Reading an antibody interface on a PqqD-like protein from Halalkaliarchaeum

The target is an HPr-rel-A system PqqD family peptide chaperone from an unclassified Halalkaliarchaeum, and the sequence shown may be only one domain of it. The family takes its name from PqqD, which carries the precursor peptide in the biosynthesis of the cofactor PQQ.

Target sequence: MTNLTPDSLVVANDSSLATTLDDEVVVYNEEEGSYQSLTGTGPEIWESIQEPTRVREIQRSVAETYDVEPERCEEDVLQFLRELGDTGLLETVDEYSK

The binder is an antibody Fv, a heavy-chain and a light-chain variable domain, numbered sequentially along each chain as shown.

Starting design: VH: QVQLVESGGGLIQPGGSLRLSCAVSGFTVSDYYMTWVRQAPGKGLEWVSVITSRGILAYADSVVGRFTISRDNSKNTLYLQMNSLRAEDTAVYYCASHGSPDYSSHHFAYWGQGTLVTVSS VL: DIQMTQSPSTLSASVGDRVTITCRASQSISNNLAWYQQKPGKAPKLLIYDATSLQSGVPSRFSGSGSGTEFTLTISSLQPDDFATYYCQQTRSAAGVTFGQGTKVDIK

Computed backbone of the complex, before any changes:
């Protein structure tokens, strides 16, 4: 999902079912037939995409929560979101809801 | 050049555990998505698990809760920890790397030679 | 998940024949399809990616076509080295990857 930018609007894939286990979010993607485990900053990022959210808002939230350098955080969050898209957990939203 | 070499296969009883290794050379293991694919004797190819560059882990339904994919960047090695092994886990296990650097397509450009796991009483 | 169905399951052909293998996806995957060749005792080898792109080092007698739900691998003039099993794979996602069941090509 290499076309994500800080201005992109993203949301969790509607075929995903999730449950939280302590420090981990386990997500089942019905379309892919796969289970995924999110740890570290992943659970917080997952929560932020349960409704359509701008990538830059996620970047800001993570940087504030974990008190990390903004530039490194921005790149890390963007790449993580791309990987969520690559594994079927994240979608981009057209502002006109194509 | 690029080389993937699996090891750690063998004969194990049902309920047992094995750890497979995939030694990677020619690229850094964390720079690419790395995948395990298995093939039962005389059968087709079955995806098992992937680890992404940022460490997202995904598993097929048939192995979730029993198998764990991981990597050790200092050894440039991919792993598959297999617990609670069953007869239906008997297969040749391949490690593979994704071939598209921009991840627009999730094909497997490089494969190891495979390591055989036999689960039998 | 996306089911991939190959046809035929086996075929026999003579050296020099044009061979066609079909792969169907249960839903549209655009051009996200790869073809692999596997010989007995060996790992699969990538032939075609993105439905039509020939991997480096693969002979030009191999070609891929199709998009959406139907895809074809063609060997324009079968050679003795082409005796193998061929698999298609949907490449749309990095997780929940699925392969066709395989097509065995016997030279005869």
């Amino acid at each position: 999902m290499t076309n994500l930018t800080p201005d992109s609007l993203v949301v969790a894939n509607d075929s995903s079912l999730a449950t939280t286990l302590d420090d981990e979010v386990v997500v089942y993607n019905e379309e892919e037939g796969s289970y995924q485990s999110l740890t570290g900053t992943g659970p917080e990022i997952w929560e932020s995409i349960q409704e359509p959210t701008r990538v830059r808002e996620i970047q800001r939230s993570v940087a504030e929560t974990y008190d990390v350098e903004p530039e490194r955080c921005e790149e890390d969050v963007l790449q993580f979101l791309r990987e969520l898209g690559d594994t079927g957990l994240l979608e981009t939203v057209d502002e006109y809801s194509k | 050049q690029v080389q993937l070499v699996e090891s750690g296969g063998g004969l194990i009883q049902p309920g047992g555990s094995l750890r497979l290794s995939c030694a990677v050379s020619g690229f850094t293991v964390s720079d690419y998505y790395m995948t395990w694919v298995r093939q039962a004797p005389g059968k087709g190819l079955e995806w098992v698990s992937v680890i992404t560059s940022r460490g997202i882990l995904a598993y097929a339904d048939s192995v979730v809760g029993r198998f764990t994919i991981s990597r050790d960047n200092s050894k440039n090695t991919l792993y598959l920890q297999m617990n609670s092994l069953r007869a239906e886990d008997t297969a040749v296990y391949y490690c593979a790397s994704h071939g598209s650097p921009d991840y627009s397509s999730h094909h497997f450009a490089y494969w190891g030679q495979g390591t055989l796991v036999t689960v039998s009483s | 998940d996306i089911q991939m169905t190959q046809s035929p399951s086996t075929l026999s052909a003579s050296v020099g024949d044009r061979v066609t293998i079909t792969c169907r996806a249960s839903q549209s995957i655009s051009n996200n399809l790869a073809w692999y060749q596997q010989k007995p005792g060996k790992a699969p080898k990538l032939l075609i990616y993105d439905a039509t792109s020939l991997q480096s080092g693969v002979p030009s007698r191999f070609s891929g076509s199709g998009s959406g739900t139907e895809f074809t691998l063609t060997i324009s003039s079968l050679q003795p080295d082409d005796f193998a099993t061929y698999y298609c794979q949907q490449t749309r996602s990095a997780a929940g990857v699925t392969f066709g069941q395989g097509t065995k090509v016997d030279i005869k």

Structures and outcomes alike are computed here, not measured, so each result is a forecast of how binding changes. Whether any of these designs really binds is unknown.

The site joins two surfaces of the target. One is helical and presents D76, Q79, F80, E83, L84, D86 and T87. The other is a strand running from G33 to L38, with the acidic loop residues E30, E31 and E32 just before it. In the starting model, heavy-chain CDR-H2 lies across both: T52, S53 and R54 meet the helix at E83, I56 sits against L38, F80, E83 and L84, and L57 and Y59 pair backbone to backbone with target S37 and Y35. Heavy-chain Y33 and H106 meet D86. The light-chain reaches E31, E32, D86 and T87, mostly through D1 and CDR-L3. Each step below mutates the baseline, meaning the best design so far.

Step 1. The baseline is the starting design. Heavy-chain I56 packs against target L38, F80, E83 and L84, while A58, nearby in CDR-H2, packs against Q36. What do I56->E and A58->G do together?
Prediction: the pair is expected to reduce affinity greatly, and the baseline stays as it was. The model finds no trustworthy placement for either new residue, so there are no new contacts to read. A likely reason is that glutamate brings charge among greasy side chains and next to the like-charged E83, but the share owed to A58->G is unknown.

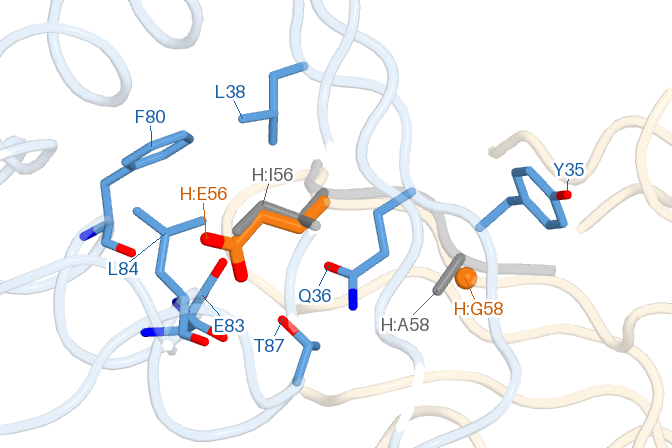
Heavy-chain I56->E and A58->G laid onto the earlier design's pose, old side chains gray and new ones orange, with target residues including Q36, L38, F80 and E83 in blue. Throughout, dashed lines are the polar contacts of just the one model drawn; the text counts only contacts that most of the models share.

Step 2. Heavy-chain I56 is again the residue in question, with the same neighbors: L38, F80, E83 and L84. How does I56->H, a polar ring in place of a greasy branched chain, compare?
Prediction: this mutation is strongly deleterious, and the baseline is unchanged. Once more the model cannot place the new residue with confidence. Histidine is more polar than isoleucine, which probably suits it poorly to neighbors such as L38, F80 and L84.

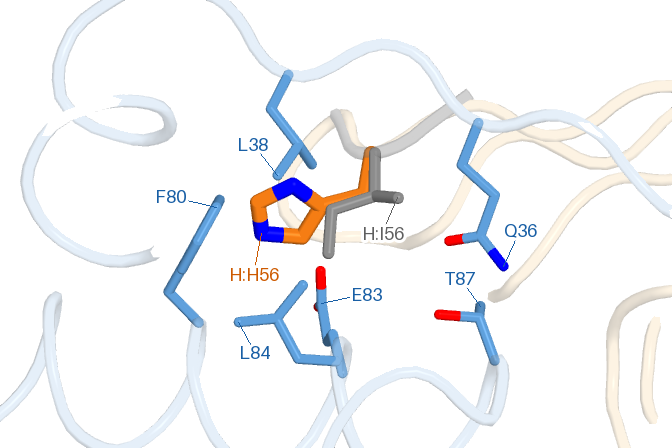
Heavy-chain I56->H laid onto the earlier design's pose, with target residues including L38, F80, E83 and L84.

Step 3. Heavy-chain S53, in CDR-H2, holds target E83 through a hydrogen bond from its own backbone. Does S53->Y, with its large aromatic side chain, make more of this spot?
Prediction: the variant comes out behind, and the baseline is kept. Y53 packs against Q79 and E83, but the backbone hydrogen bond to E83 is gone. Elsewhere, heavy-chain D61 gives up its packing on Y35 for a backbone pairing with G33. The bulk of tyrosine may be what costs the bond to E83.

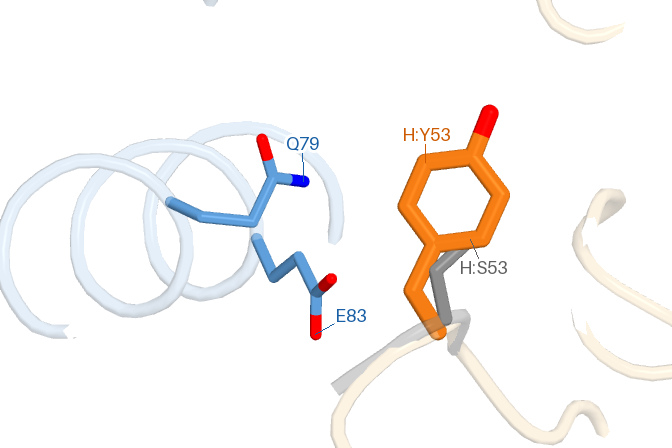
Heavy-chain S53->Y beside target residues Q79 and E83.

Step 4. Heavy-chain G55, in CDR-H2, has no side chain and only grazes target E83. What follows from G55->L, which adds a greasy side chain at this edge of the interface?
Prediction: the mutation is predicted to be beneficial, so L55 joins the baseline. The new leucine makes only slight contact with S37 and E83. Those contacts do not explain the gain, and the cause stays open.

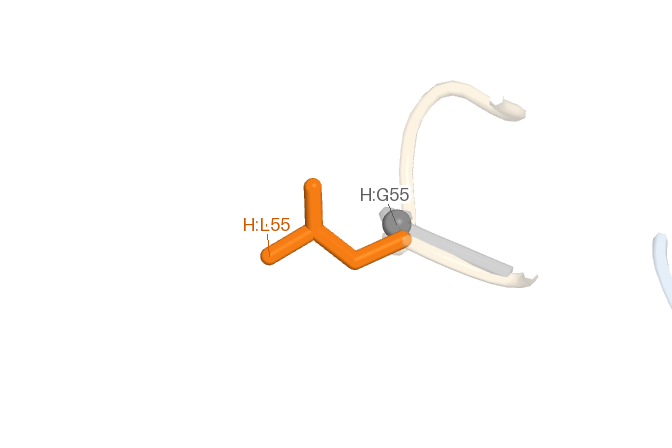
Heavy-chain G55->L, with no target residue close enough to be drawn.

Step 5. With L55 in place, heavy-chain R54 forms a salt bridge with target D76, packs against Q79, F80 and E83, and bonds to E83 through its backbone. Is R54->Y a fair exchange, given that it surrenders a positive charge facing an acid?
Prediction: the tyrosine variant is a better predicted binder and becomes the baseline. Y54 hydrogen-bonds to D76, packs against D76, Q79 and E83, and keeps the backbone bond to E83, though the contact with F80 is lost. Tyrosine is both aromatic and polar, so it can probably pack broadly here and still satisfy D76.

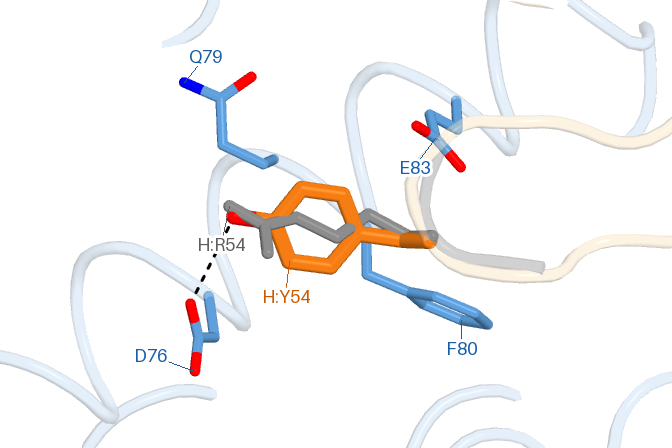
Heavy-chain R54->Y with target residues D76, Q79, F80 and E83.

Step 6. Light-chain S93, in CDR-L3, uses its side chain to hydrogen-bond to the backbone of target D86. How much does the design depend on it, if S93->G removes that side chain?
Prediction: the change is predicted to be neutral, and the baseline stands. G93 only brushes D86, while the neighboring light-chain A94 now packs against that residue. The serine's hydrogen bond is probably worth little here.

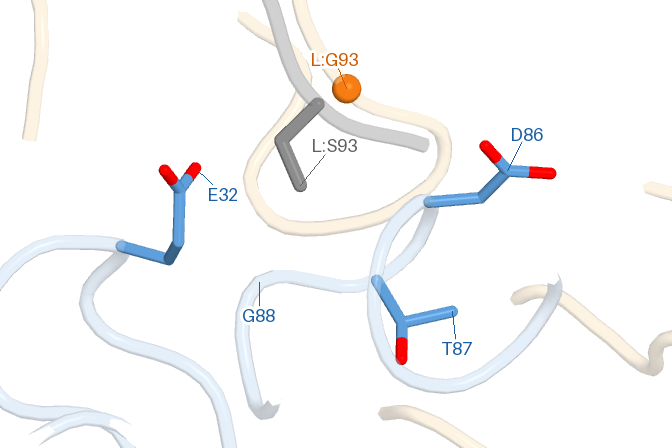
Light-chain S93->G with target residues E32, D86, T87 and G88.

Step 7. Heavy-chain Y54, now in the baseline, hydrogen-bonds to D76, packs against D76, Q79 and E83, and bonds to E83 through its backbone. Can Y54->I do the same work with a purely greasy side chain?
Prediction: isoleucine is far inferior by the score, and Y54 remains. I54 still packs against Q79 and E83 and keeps the backbone bond, but it has no contact with D76, and heavy-chain I56 loses its packing on L38. A nonpolar side chain cannot hydrogen-bond to D76, which likely accounts for part of the loss.

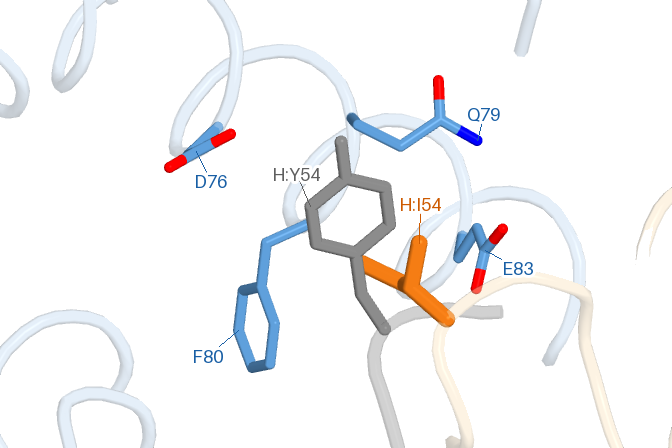
Heavy-chain Y54->I with target residues D76, Q79, F80 and E83.

Step 8. Heavy-chain T52, in CDR-H2, hydrogen-bonds to target E83 and packs against it. Would T52->R, which sets a positive charge near that acid, strengthen the hold?
Prediction: a large loss of affinity is expected, and the baseline does not change. The model offers no dependable position for R52. Opposite charge alone does not rescue the mutation, and the likely obstacle is size, since arginine is much larger than threonine.

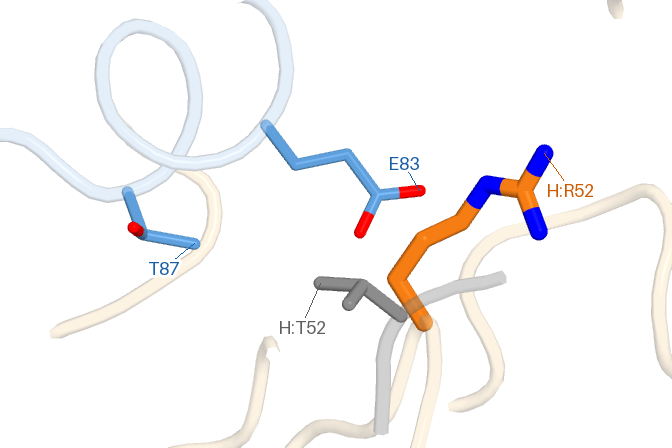
Heavy-chain T52->R laid onto the earlier design's pose, with target residues E83 and T87.

Step 9. Two CDR-L3 mutations arrive together on the light-chain: S93->T, where serine's side chain bonds to the D86 backbone, and V97->P, where valine has no lasting contact with the target. Does the pair shift the balance?
Prediction: the double variant scores level with the baseline, which is retained. T93 packs against E32 and T87 but no longer bonds to D86, and P97 touches the target no more than V97 did. Because the two are tested together, small opposing effects could be hidden.

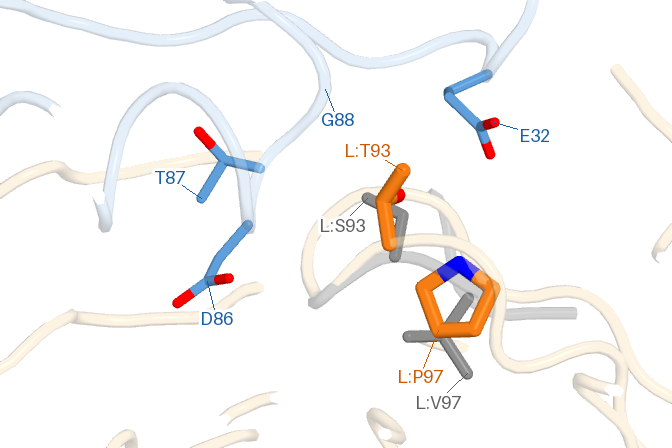
Light-chain S93->T and V97->P with target residues E32, D86, T87 and G88.

Step 10. Light-chain S93, bonded to the D86 backbone, lies near the acidic residue E32. Does S93->K profit from that neighbor?
Prediction: no real difference is expected, so serine stays in the baseline. K93 packs against E32 and G88, and its side chain hydrogen-bonds to the backbone of G85 instead of D86. The new contacts probably do no more than offset the one given up.

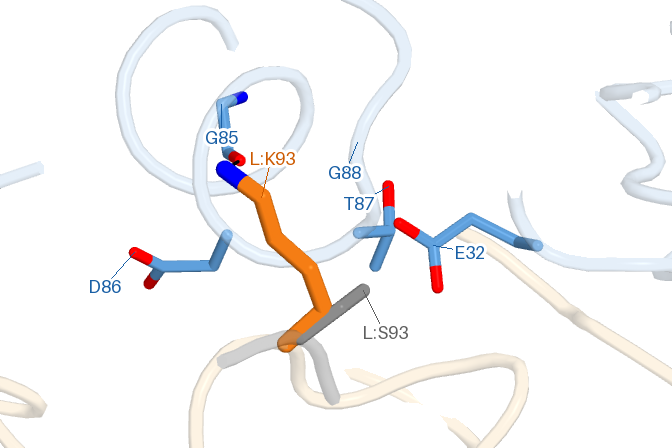
Light-chain S93->K with target residues E32, G85, D86, T87 and G88.

Step 11. Heavy-chain Y54->R restores arginine where tyrosine touches D76, Q79 and E83. With it comes light-chain G96->P, at a CDR-L3 glycine that only skims E32 and S34. What does the combination do?
Prediction: the pair falls far behind, and the baseline holds. R54 regains its salt bridge with D76 and its packing on F80, and P96 packs against E32. In exchange, heavy-chain W47 loses S34, S53 loses its backbone bond to E83, and D61 swaps its packing on Y35 for a backbone pairing with G33. Step 5 already favors tyrosine over arginine at 54, but this step cannot say how much of the loss belongs to the proline.

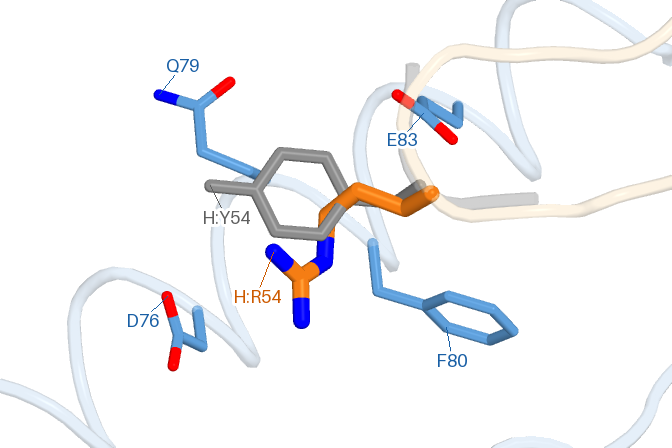
Heavy-chain Y54->R with target residues D76, Q79, F80 and E83.

Step 12. What if light-chain S93, with its side-chain bond to the D86 backbone, becomes a large aromatic residue through S93->F?
Prediction: phenylalanine is neither superior nor inferior by the score, and the baseline is untouched. F93 packs against E32 and G88, without the bond to D86. The position appears to tolerate wide changes in size and polarity.

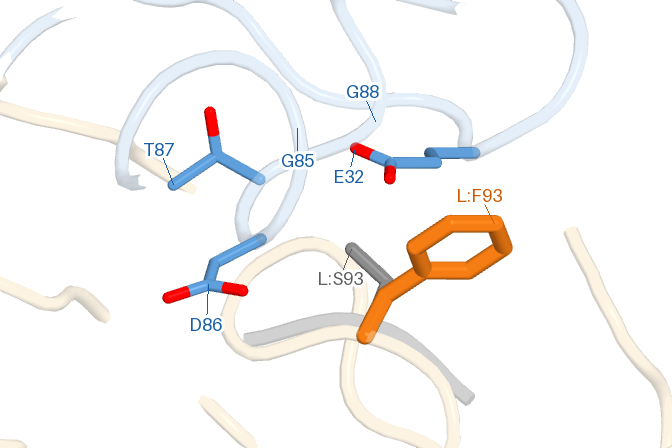
Light-chain S93->F with target residues E32, G85, D86, T87 and G88.

Step 13. Light-chain G96->P now stands alone, replacing a glycine that makes only faint contact with E32 and S34. Is it harmless by itself?
Prediction: the mutation is deleterious, and G96 is retained. P96 packs against E32 and light-chain A94 gains packing on D86, but S93 loses its bond to the D86 backbone and heavy-chain D61 loses Y35. Losing the S93 bond looks neutral in step 6, so the contacts leave the cause unclear. The proline does, however, carry a penalty of its own, which probably contributes to step 11.

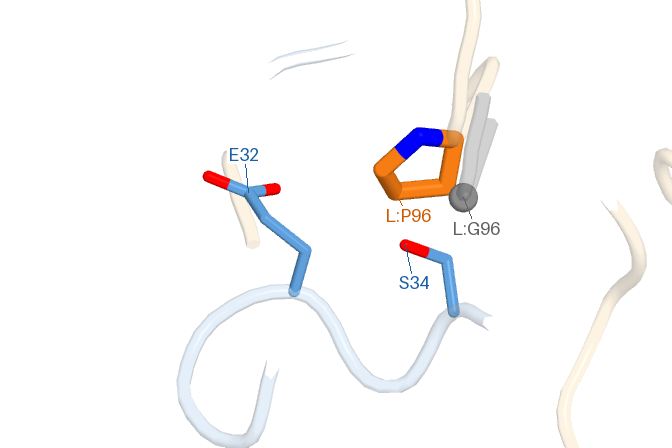
Light-chain G96->P with target residues E32 and S34.

Step 14. Heavy-chain T52 both hydrogen-bonds to E83 and packs against it. Does T52->L, which keeps some bulk but drops the polar group, hold on?
Prediction: leucine is a much poorer predicted binder, and T52 stays. L52 packs against E83 and T87, but the hydrogen bond is lost. A nonpolar side chain cannot replace that bond to E83, which is a likely part of the cost.

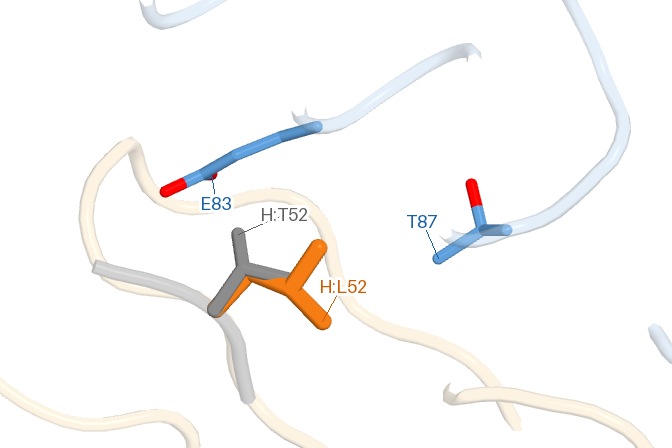
Heavy-chain T52->L with target residues E83 and T87.

Step 15. Heavy-chain Y54 contacts D76, Q79 and E83 and bonds to E83 through its backbone. What does Y54->P leave of this?
Prediction: the proline variant is expected to reduce affinity, and the baseline remains. P54 merely grazes T39. Nearby, heavy-chain S53 bonds to E83 through its side chain rather than its backbone, and L55 gains a backbone pairing with T39 and packing on F80. Proline, being nonpolar, cannot restore the hydrogen bond to D76. Why it fares less badly than isoleucine in step 7 is not evident from the contacts.

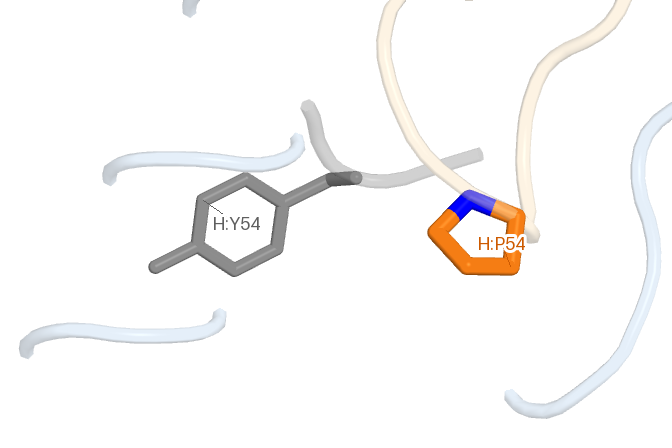
Heavy-chain Y54->P, the old binder laid onto the new pose, with no target residue close enough to be drawn.

Step 16. Heavy-chain T52->S is the mildest change possible at this position: it keeps a polar group able to bond to E83 and trims a methyl. Is the methyl dispensable?
Prediction: serine comes out behind threonine, so the baseline is unaltered. S52 still hydrogen-bonds to E83 and packs against it, and heavy-chain Y103 even gains packing on D86. The listed contacts do not account for the loss, though the smaller side chain may fill the space less well.

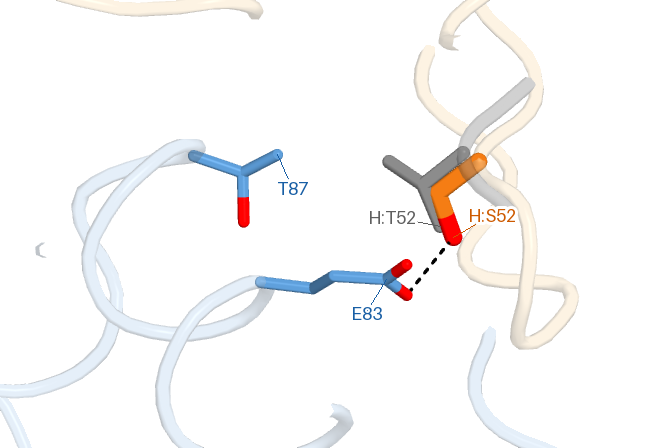
Heavy-chain T52->S with target residues E83 and T87.

Step 17. Two heavy-chain mutations come together: S53->T, where serine bonds to E83 through its backbone, and H106->K in CDR-H3, where histidine packs against D86. Do they help as a pair?
Prediction: the double variant is superior by the score, and both mutations enter the baseline. T53 keeps the backbone bond to E83 and adds one from its side chain. K106 still packs against D86 and now forms a salt bridge with it, a plausible match of opposite charges. Neither is tested alone, so the credit stays shared.

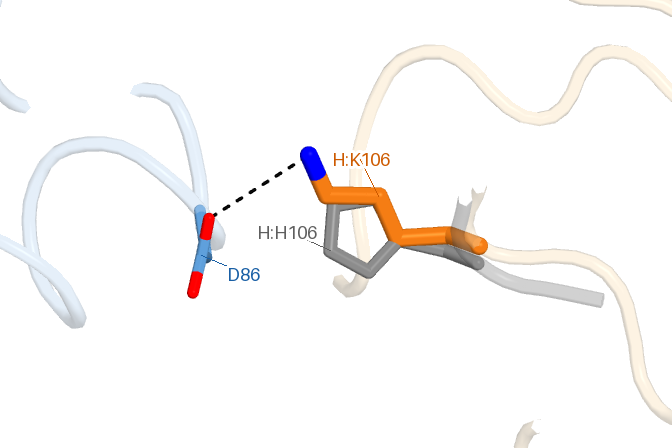
Heavy-chain H106->K with target residue D86.

The last baseline is the best design overall. It carries heavy-chain S53->T, R54->Y, G55->L and H106->K, and is predicted to bind far better than the start.

Final design: VH: QVQLVESGGGLIQPGGSLRLSCAVSGFTVSDYYMTWVRQAPGKGLEWVSVITTYLILAYADSVVGRFTISRDNSKNTLYLQMNSLRAEDTAVYYCASHGSPDYSSKHFAYWGQGTLVTVSS VL: DIQMTQSPSTLSASVGDRVTITCRASQSISNNLAWYQQKPGKAPKLLIYDATSLQSGVPSRFSGSGSGTEFTLTISSLQPDDFATYYCQQTRSAAGVTFGQGTKVDIK

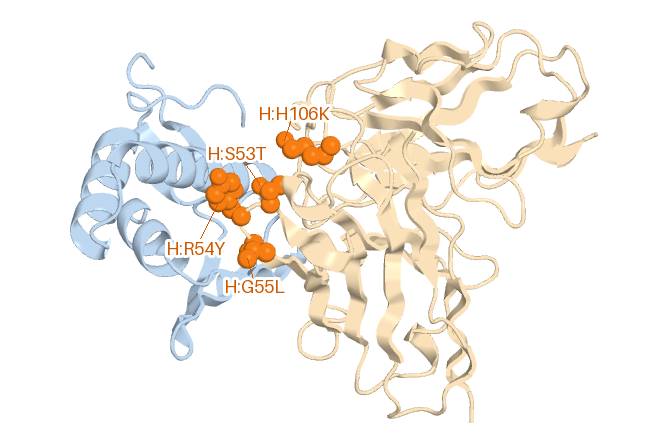
The whole final complex, target pale blue and binder pale orange, with the side chains that differ from the start shown as orange spheres.

What does this target want from a binder? The predictions favor a heavy-chain CDR-H2 laid across the helix and the strand, with each position suited to its neighbors. Position 56 needs a greasy side chain for L38, F80 and L84; histidine there is heavily penalized, as is glutamate, though glutamate is tried only alongside A58->G. Position 52 favors threonine: arginine and leucine cost a great deal, and even serine costs something. Position 54 favors tyrosine, which is polar and aromatic and meets D76, Q79 and E83. Isoleucine and proline lose D76, while arginine keeps it and still ranks lower, so charge alone is not enough. At 55, leucine is preferred to glycine for reasons the contacts do not show.

At 53, a small residue that keeps its backbone bond to E83 seems wise, since tyrosine loses that bond and ranks lower. Threonine there and lysine at 106, facing D86, look promising, but only as a pair. On the light-chain, position 93 is permissive and offers little to gain from the changes tried, whereas G96 is best not turned into proline. The backbone pairings of heavy-chain L57 and Y59 with the strand persist in the final model and are sensible to preserve, although no step tests them directly. The broader caution is that acids on the target do not make every added positive charge useful: the prediction depends on where the charge sits and whether its side chain fits.